Nanobody design against a Bacteroidota phosphoesterase

Target phosphoesterase (possibly a single domain): MSTKIALISDSHSYIDHKTLQYLESVDEIWHAGDIGALQVMEQLPVEKRVRAVFGNIDDEACRARYPEWDAFEVEGIKVLMTHIGGKPPRYAKGVWSRIKAEMPQVFICGHSHICKVEFDQKLNCLYMNPGAIGQQGFHQMRTMLLFELSDGKIKNLQVVELGRRGR

Starting nanobody: EVQLVESGGGLVQPGGSLRLSCAASGSLDGLLYRAWYRQAPGKGRELVAGIEVTGSTNYADSVKGRFTISRDNAKNTLYLQMNSLRPEDTAVYYCAFLVLDIRLGKPFIYWGQGTLVTVSS

Predicted starting complex, target first:
């Protein structure tokens, strides 16, 4: 079967109409942290499956609602998500060990605001960072990832450019 | 089954230009990376230029500033614009598409048959 996914991160209290339009088209919404104001999550389509972790800027209310790490399975694919992941080959503290212990097929993070998709052959794991959908940070373009998981494969992987950061 | 067909090779004088094309047919589900490699006679195959699914590009030092990789996702076509060609660019040029099967945790590379580029006076 097929599950359509929107992967977003680093909203920093900002989510616009364009982003919400893309979220209407998917089955699940994955948020890799730095949510900011929880109103961001309240604006998401209520009928969609939502998976989220908190990030380094998130307050106690957010941290009470979402975990630091989320390990889950969709379409038989094991996924591990956290906010501060680093990037191959230099992962953030504790991440490499956690990936080796859990053996996910997909590892997801945010934090850097840099969109990147890379297969790490040493960990046998697909690394994904959707970049930032928010207005804060050094990124020039706001981005998210859209894809499907079907029959053990990632399909229709797209980088969606949501507009330039700032005003 | 994915098939990759290169075209645009040929004989060109030093300083000249060529544009290589790579047309893909079949399913590209799981595509992460597309690249051009080249192999000169008696040498190993080397990366020339690559483009990630995110749009980020990379180039071998020997071609930076002279070659440009680009893509047309609607036509499933990869391009290499080669300018200021030198005799040392003479090689068979191959296009390669890296596709990931997540369940198997195994990247798979499709290769074209190659197109010959000869740079000679």
């Amino acid at each position: 079967m097929s599950t359509k996914i929107a992967l977003i991160s680093d909203s920093h209290s900002y989510i616009d109409h364009k982003t919400l339009q893309y979220l209407e088209s998917v089955d699940e919404i994955w948020h890799a942290g730095d949510i900011g104001a929880l109103q961001v999550m309240e604006q998401l389509p209520v009928e969609k499956r939502v998976r989220a972790v908190f990030g380094n800027i998130d307050d106690e209310a957010c941290r009470a609602r979402y975990p630091e790490w989320d390990a889950f399975e969709v379409e038989g694919i094991k996924v591990l998500m956290t906010h501060i992941g680093g990037k191959p080959p230099r992962y953030a503290k504790g991440v490499w060990s956690r990936i080796k212990a859990e053996m996910p097929q997909v590892f997801i993070c945010g934090h850097s605001h840099i969109c990147k998709v890379e297969f790490d052959q040493k960990l046998n794991c697909l690394y994904m960072n959707p970049g930032a959908i928010g207005q804060q940070g050094f990124h020039q373009m706001r981005t998210m990832l859209l894809f499907e998981l079907s029959d053990g494969k990632i399909k229709n992987l797209q980088v969606v450019e949501l507009g330039r950061r700032g005003r | 089954e994915v098939q990759l067909v290169e075209s645009g090779g040929g004989l060109v004088q030093p300083g000249g230009s060529l544009r290589l094309s790579c047309a893909a047919s079949g399913s590209l589900d799981g595509l992460l990376y597309r690249a051009w490699y080249r192999q000169a006679p008696g040498k190993g195959r080397e990366l020339v230029a690559g483009i990630e699914v995110t749009g980020s590009t990379n180039y071998a030092d020997s071609v930076k500033g002279r070659f440009t990789i680009s893509r047309d996702n609607a036509k499933n076509t990869l391009y290499l614009q080669m300018n200021s060609l030198r005799p040392e660019d003479t090689a068979v040029y191959y296009c390669a598409f890296l596709v990931l099967d997540i369940r198997l945790g195994k990247p798979f590379i499709y290769w074209g048959q190659g197109t010959l580029v000869t740079v000679s006076s």

The site combined hydrophobic strand residues of the target, including Ile77, Val117, Phe119, Leu126 and Ile154, with lysines and neighbouring loops. All three of the binder's CDR loops reached it. Numbering is sequential along each chain and follows no antibody scheme.

All structures and binding outcomes here came from computational prediction, and none was measured. Each round mutated the template, meaning the best design up to that point.

In round 1, Asp101→Ala in CDR3 was predicted to weaken binding sharply. The aspartate had only grazed the target's Gly152 and Lys153, yet the variant could not be placed reliably. Such light contact did not explain the loss, though a polar side chain may have helped shape the loop.

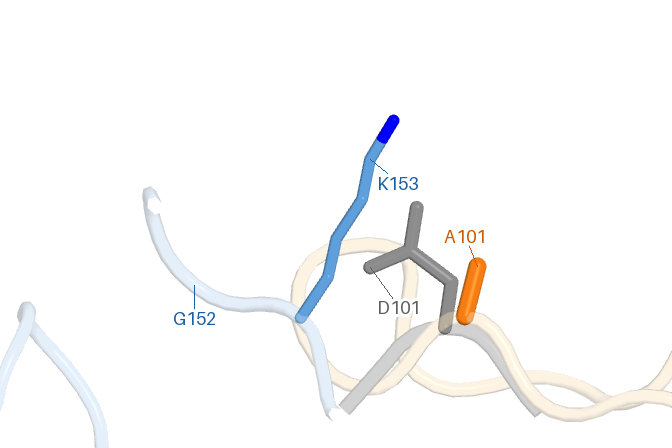
Asp101→Ala beside target Gly152 and Lys153, with the old side chain gray, the new one orange and target residues blue. The close-ups each come from a single predicted structure, whose polar contacts are dashed; the text goes by what most predictions agree on, which may be fewer bonds.

In round 2, the complex bearing Glu52→Lys in CDR2 was likely looser than the template's. The glutamate had sat at the edge of contact with the target's Lys116 and Val117, and the lysine variant found no dependable binding mode. Reversing the charge probably introduced repulsion from Lys116.

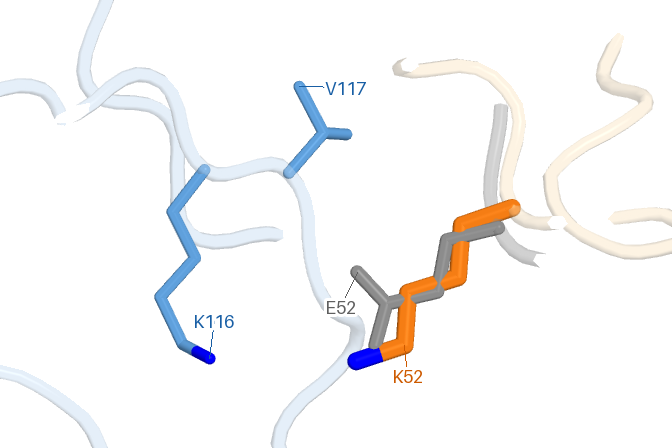
Glu52→Lys beside target Lys116 and Val117.

Round 3 computed Leu100→Val in CDR3, and the outcome was positive for binding. Leucine had rested on the target's Phe119 and Leu126, whereas valine kept only Phe119. Elsewhere, binder Asp29, Leu32 and Pro107 gained contact with target Lys153, Phe119 and Gln121 respectively, while binder Ile102 lost Val106 and Ile154. The shorter side chain may have let the surrounding loops settle better. This variant became the template.

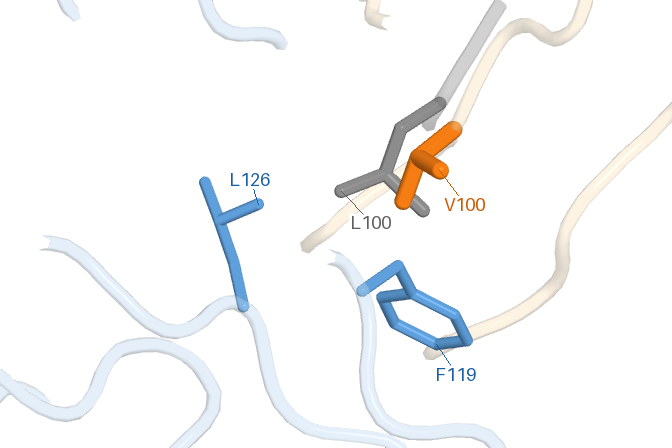
Leu100→Val with target Phe119 and Leu126.

In round 4, the binder bearing Arg103→Phe in CDR3 was expected to engage the target less tightly. Both residues lay against the target's Gly152, and the ring also reached Ile77, but the backbone hydrogen bond to Gly152 disappeared. The added hydrophobic contact apparently did not repay that loss, and Arg103 stayed.

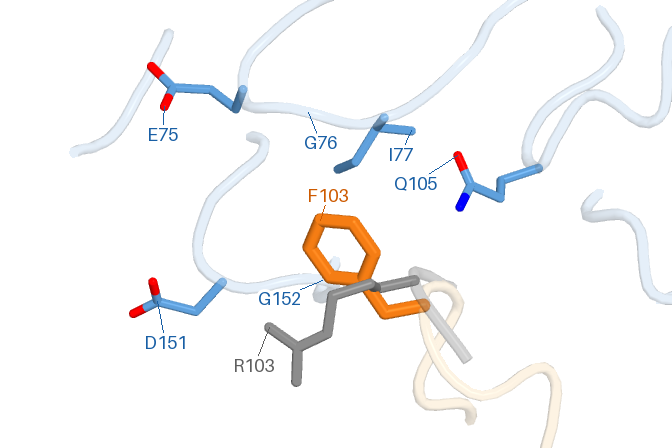
Arg103→Phe near target Ile77, Gln105, Asp151 and Gly152.

Leu32→Lys in CDR1, tried in round 5, was predicted to weaken binding greatly. Leucine had nestled against the target's Phe119 and Leu126, and with lysine the complex became uncertain. Burying a charge against these nonpolar side chains would probably cost hydration with little in return.

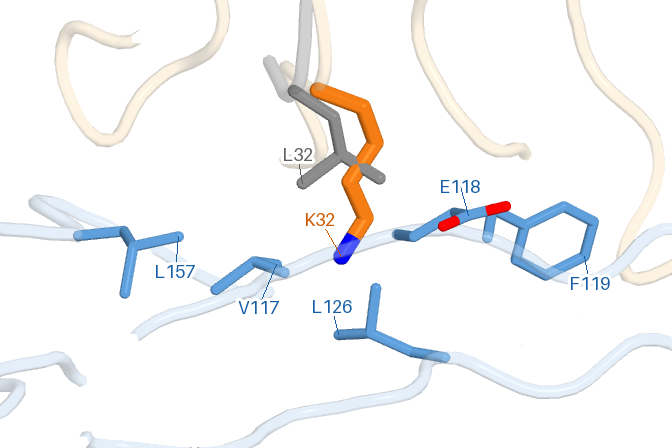
Leu32→Lys, overlaid on the template's pose, near target Val117, Phe119 and Leu126.

With Gly30→Ala/Pro107→Tyr in round 6, the complex was likely looser. In CDR1, alanine preserved glycine's backbone hydrogen bond to the target's Ile154. In CDR3, tyrosine retained proline's contacts with target Phe119 and Gln121 and added a hydrogen bond to the Phe119 backbone. Binder Ile102 regained Ile154, but binder Asp29 lost its packing and salt bridge with Lys155, and binder Leu32 left Phe119. CDR1 seemed to have been disturbed, although neither mutation could be singled out. Both were dropped.

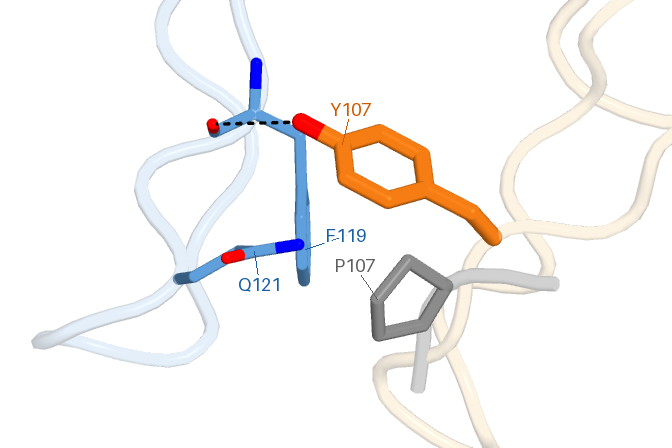
Pro107→Tyr with target Phe119 and Gln121.

For Val100→Pro in round 7, the computed outcome was strongly negative for binding. Valine had leaned on the target's Phe119, while the proline variant had no trustworthy pose. Proline restricts the backbone and lacks an amide hydrogen, so it may have distorted CDR3.

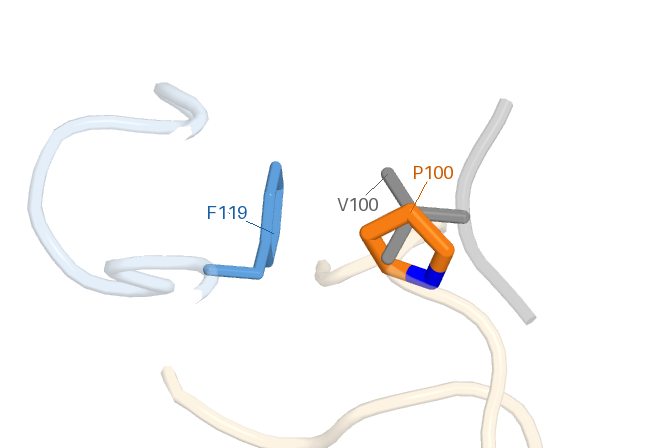
Val100→Pro, overlaid on the template's pose, beside target Phe119.

The round 8 binder, bearing Leu32→Arg, was modelled as engaging the target far less tightly. As with lysine, leucine's packing against target Phe119 and Leu126 gave way to an uncertain complex. Together, the two results suggested that this patch disfavored long, positively charged side chains.

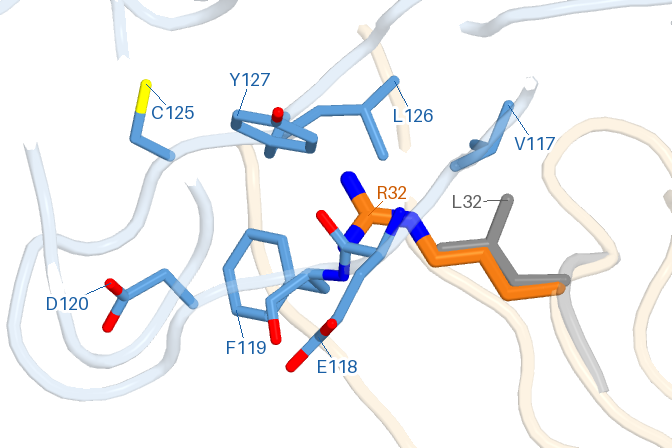
Leu32→Arg, overlaid on the template's pose, near target Val117, Phe119 and Leu126.

In round 9, Gly105→Asp in CDR3 was predicted to weaken binding severely. Glycine had merely brushed the target's Phe119 and Asn124, and the aspartate variant could not be positioned with confidence. These sparse contacts offered no clear explanation, and the template was unchanged.

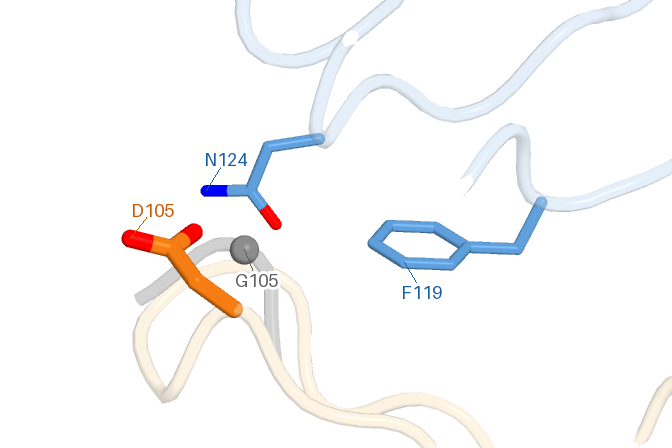
Gly105→Asp near target Phe119 and Asn124.

In round 10, the complex bearing Asp101→Ser/Ile102→Leu in CDR3 was likely tighter. Serine, like aspartate, only skimmed the target's Gly152. Leucine kept isoleucine's contacts with target Ile77 and Leu126 and its backbone hydrogen bond to Gly152. It traded packing on Gly152 and Lys153 for Val106 and Ile154, and its backbone gained a hydrogen bond to Gln105. Branching farther from the backbone may have suited this hydrophobic cluster, but neither mutation was tested alone. Both entered the template.

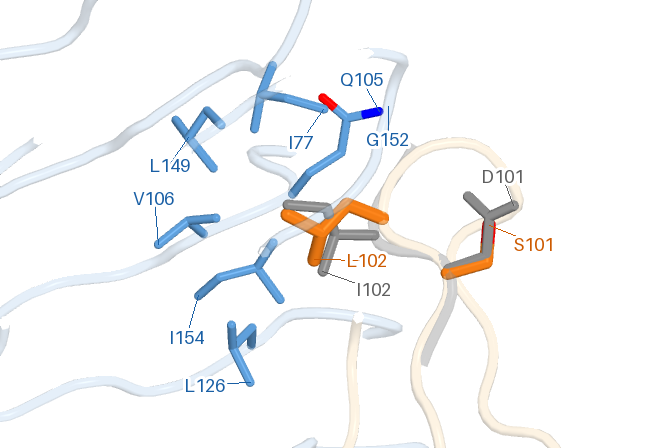
Asp101→Ser/Ile102→Leu near target Ile77, Gln105, Val106, Leu126, Gly152 and Ile154.

Round 11 computed Asp29→Trp in CDR1, and the outcome was essentially flat for binding. Aspartate had packed against the target's Lys155 and formed a salt bridge with it. Tryptophan gave up the bridge and lay against both Lys153 and Lys155, while binder Thr54 lost contact with target Val117. Packing along the lysines perhaps offset these losses. Asp29 was retained.

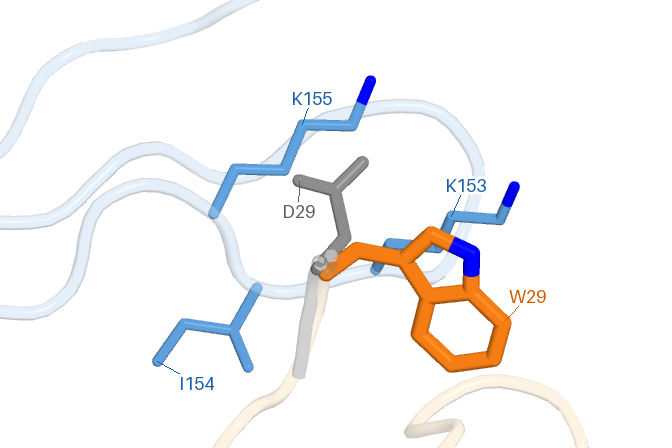
Asp29→Trp with target Lys153, Ile154 and Lys155.

In round 12, the binder bearing Lys106→Asn in CDR3 was expected to hold the target less tightly. Lysine had made glancing contact with the target's Phe119, and asparagine made equally faint contact with Asn124. Neither accounted for the difference, and Lys106 stayed.

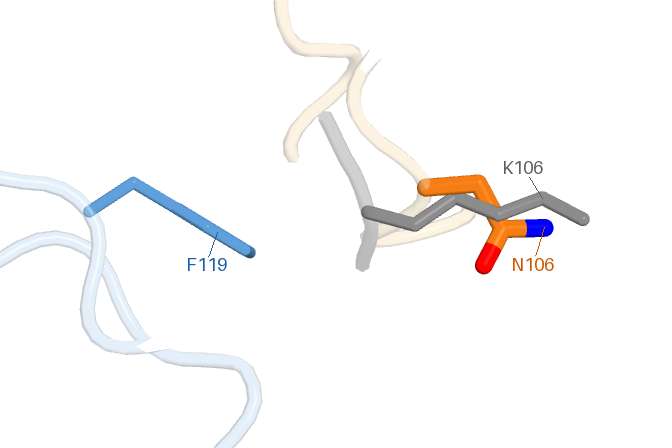
Lys106→Asn near target Phe119.

Gly105→Ile, in round 13, was predicted to leave binding about the same. Where glycine had hardly met the target, isoleucine packed against its Gln105 and Asn124, but binder Arg103 lost a hydrogen bond to the backbone of target Asp151. The changes may have cancelled, and the mutation was not kept. Since isoleucine fitted, bulk alone seemed an unlikely reason for the aspartate result.

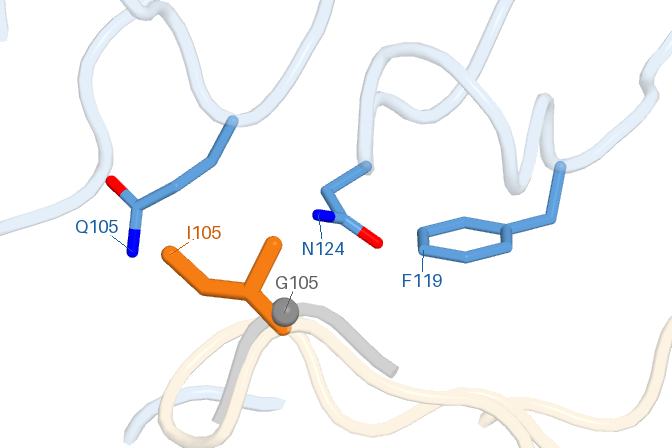
Gly105→Ile with target Gln105, Phe119 and Asn124.

With Pro107→Thr in round 14, the complex was likely tighter. Proline had rested against the target's Phe119 and Gln121. Threonine maintained the Phe119 contact and hydrogen-bonded to Gln121, although binder Leu32 lost Phe119. A compact side chain offering both a methyl and a hydroxyl plausibly suited this pairing of aromatic ring and amide. Thr107 was carried forward.

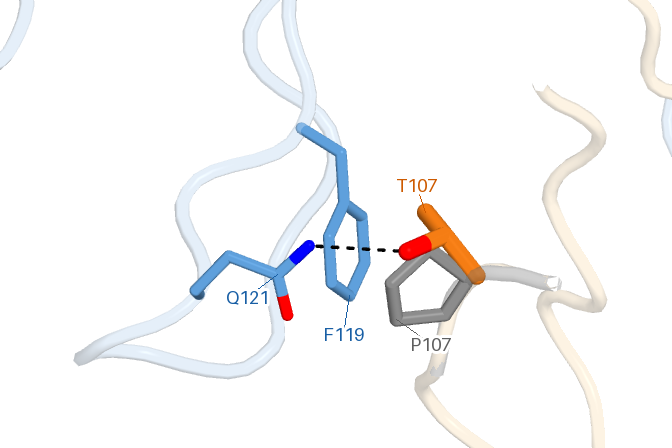
Pro107→Thr with target Phe119 and Gln121.

For Gly105→Arg in round 15, the computed outcome was positive for binding. In place of glycine's faint contacts with target Phe119 and Asn124, arginine lay along the target's Gln105 and hydrogen-bonded to the backbone of Met103 and Pro104. These bonds apparently outweighed the like charge of nearby target Lys78. Backbone carbonyls welcome hydrogen-bond donors, which aspartate and isoleucine side chains cannot supply, and this might help explain the differences among the three. Arg105 joined the template.

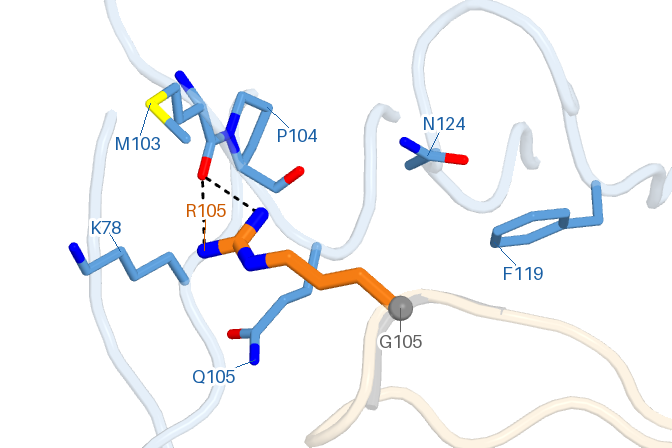
Gly105→Arg near target Lys78, Met103, Pro104 and Gln105.

The best design overall carried Leu100→Val/Asp101→Ser/Ile102→Leu/Gly105→Arg/Pro107→Thr, all in CDR3. It had a confidently modelled interface and was predicted to bind far better than the starting nanobody.

Final sequence: EVQLVESGGGLVQPGGSLRLSCAASGSLDGLLYRAWYRQAPGKGRELVAGIEVTGSTNYADSVKGRFTISRDNAKNTLYLQMNSLRPEDTAVYYCAFLVVSLRLRKTFIYWGQGTLVTVSS

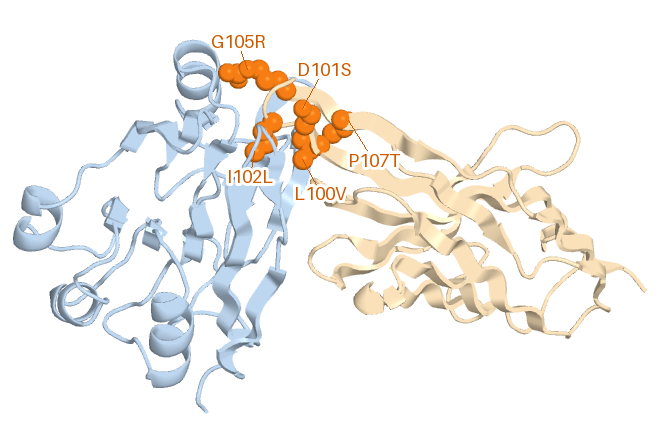
The final complex, with the target pale blue, the binder pale orange and side chains that differ from the start as orange spheres.

Against this target, the predictions favored a hydrophobic centre of modestly sized side chains. Binder Leu102 met target Ile77, Val106, Leu126 and Ile154, while binder Leu32 covered Leu126 and Val100 sat on Phe119. Binder Val53 and Thr54, never varied, extended this surface over target Val117, Leu157 and Val159. Backbone hydrogen bonds tied binder Gly30 to target Ile154, and binder Leu102 and Arg103 to target Gly152.

Around that centre, the predictions favored matched polar partners: binder Glu52 in a salt bridge with target Lys116, Arg103 in another with Asp151, Thr107 bonded to Gln121, and a long donor at binder position 105 reaching the backbone of target Met103 and Pro104. Binder position 29 accepted either an acid or tryptophan beside target Lys155. The changes to avoid in the binder were positive charge at 32 or 52, proline at 100, phenylalanine at 103 and aspartate at 105. Alanine at 101 and asparagine at 106 were also disfavored, so even positions with little target contact called for care.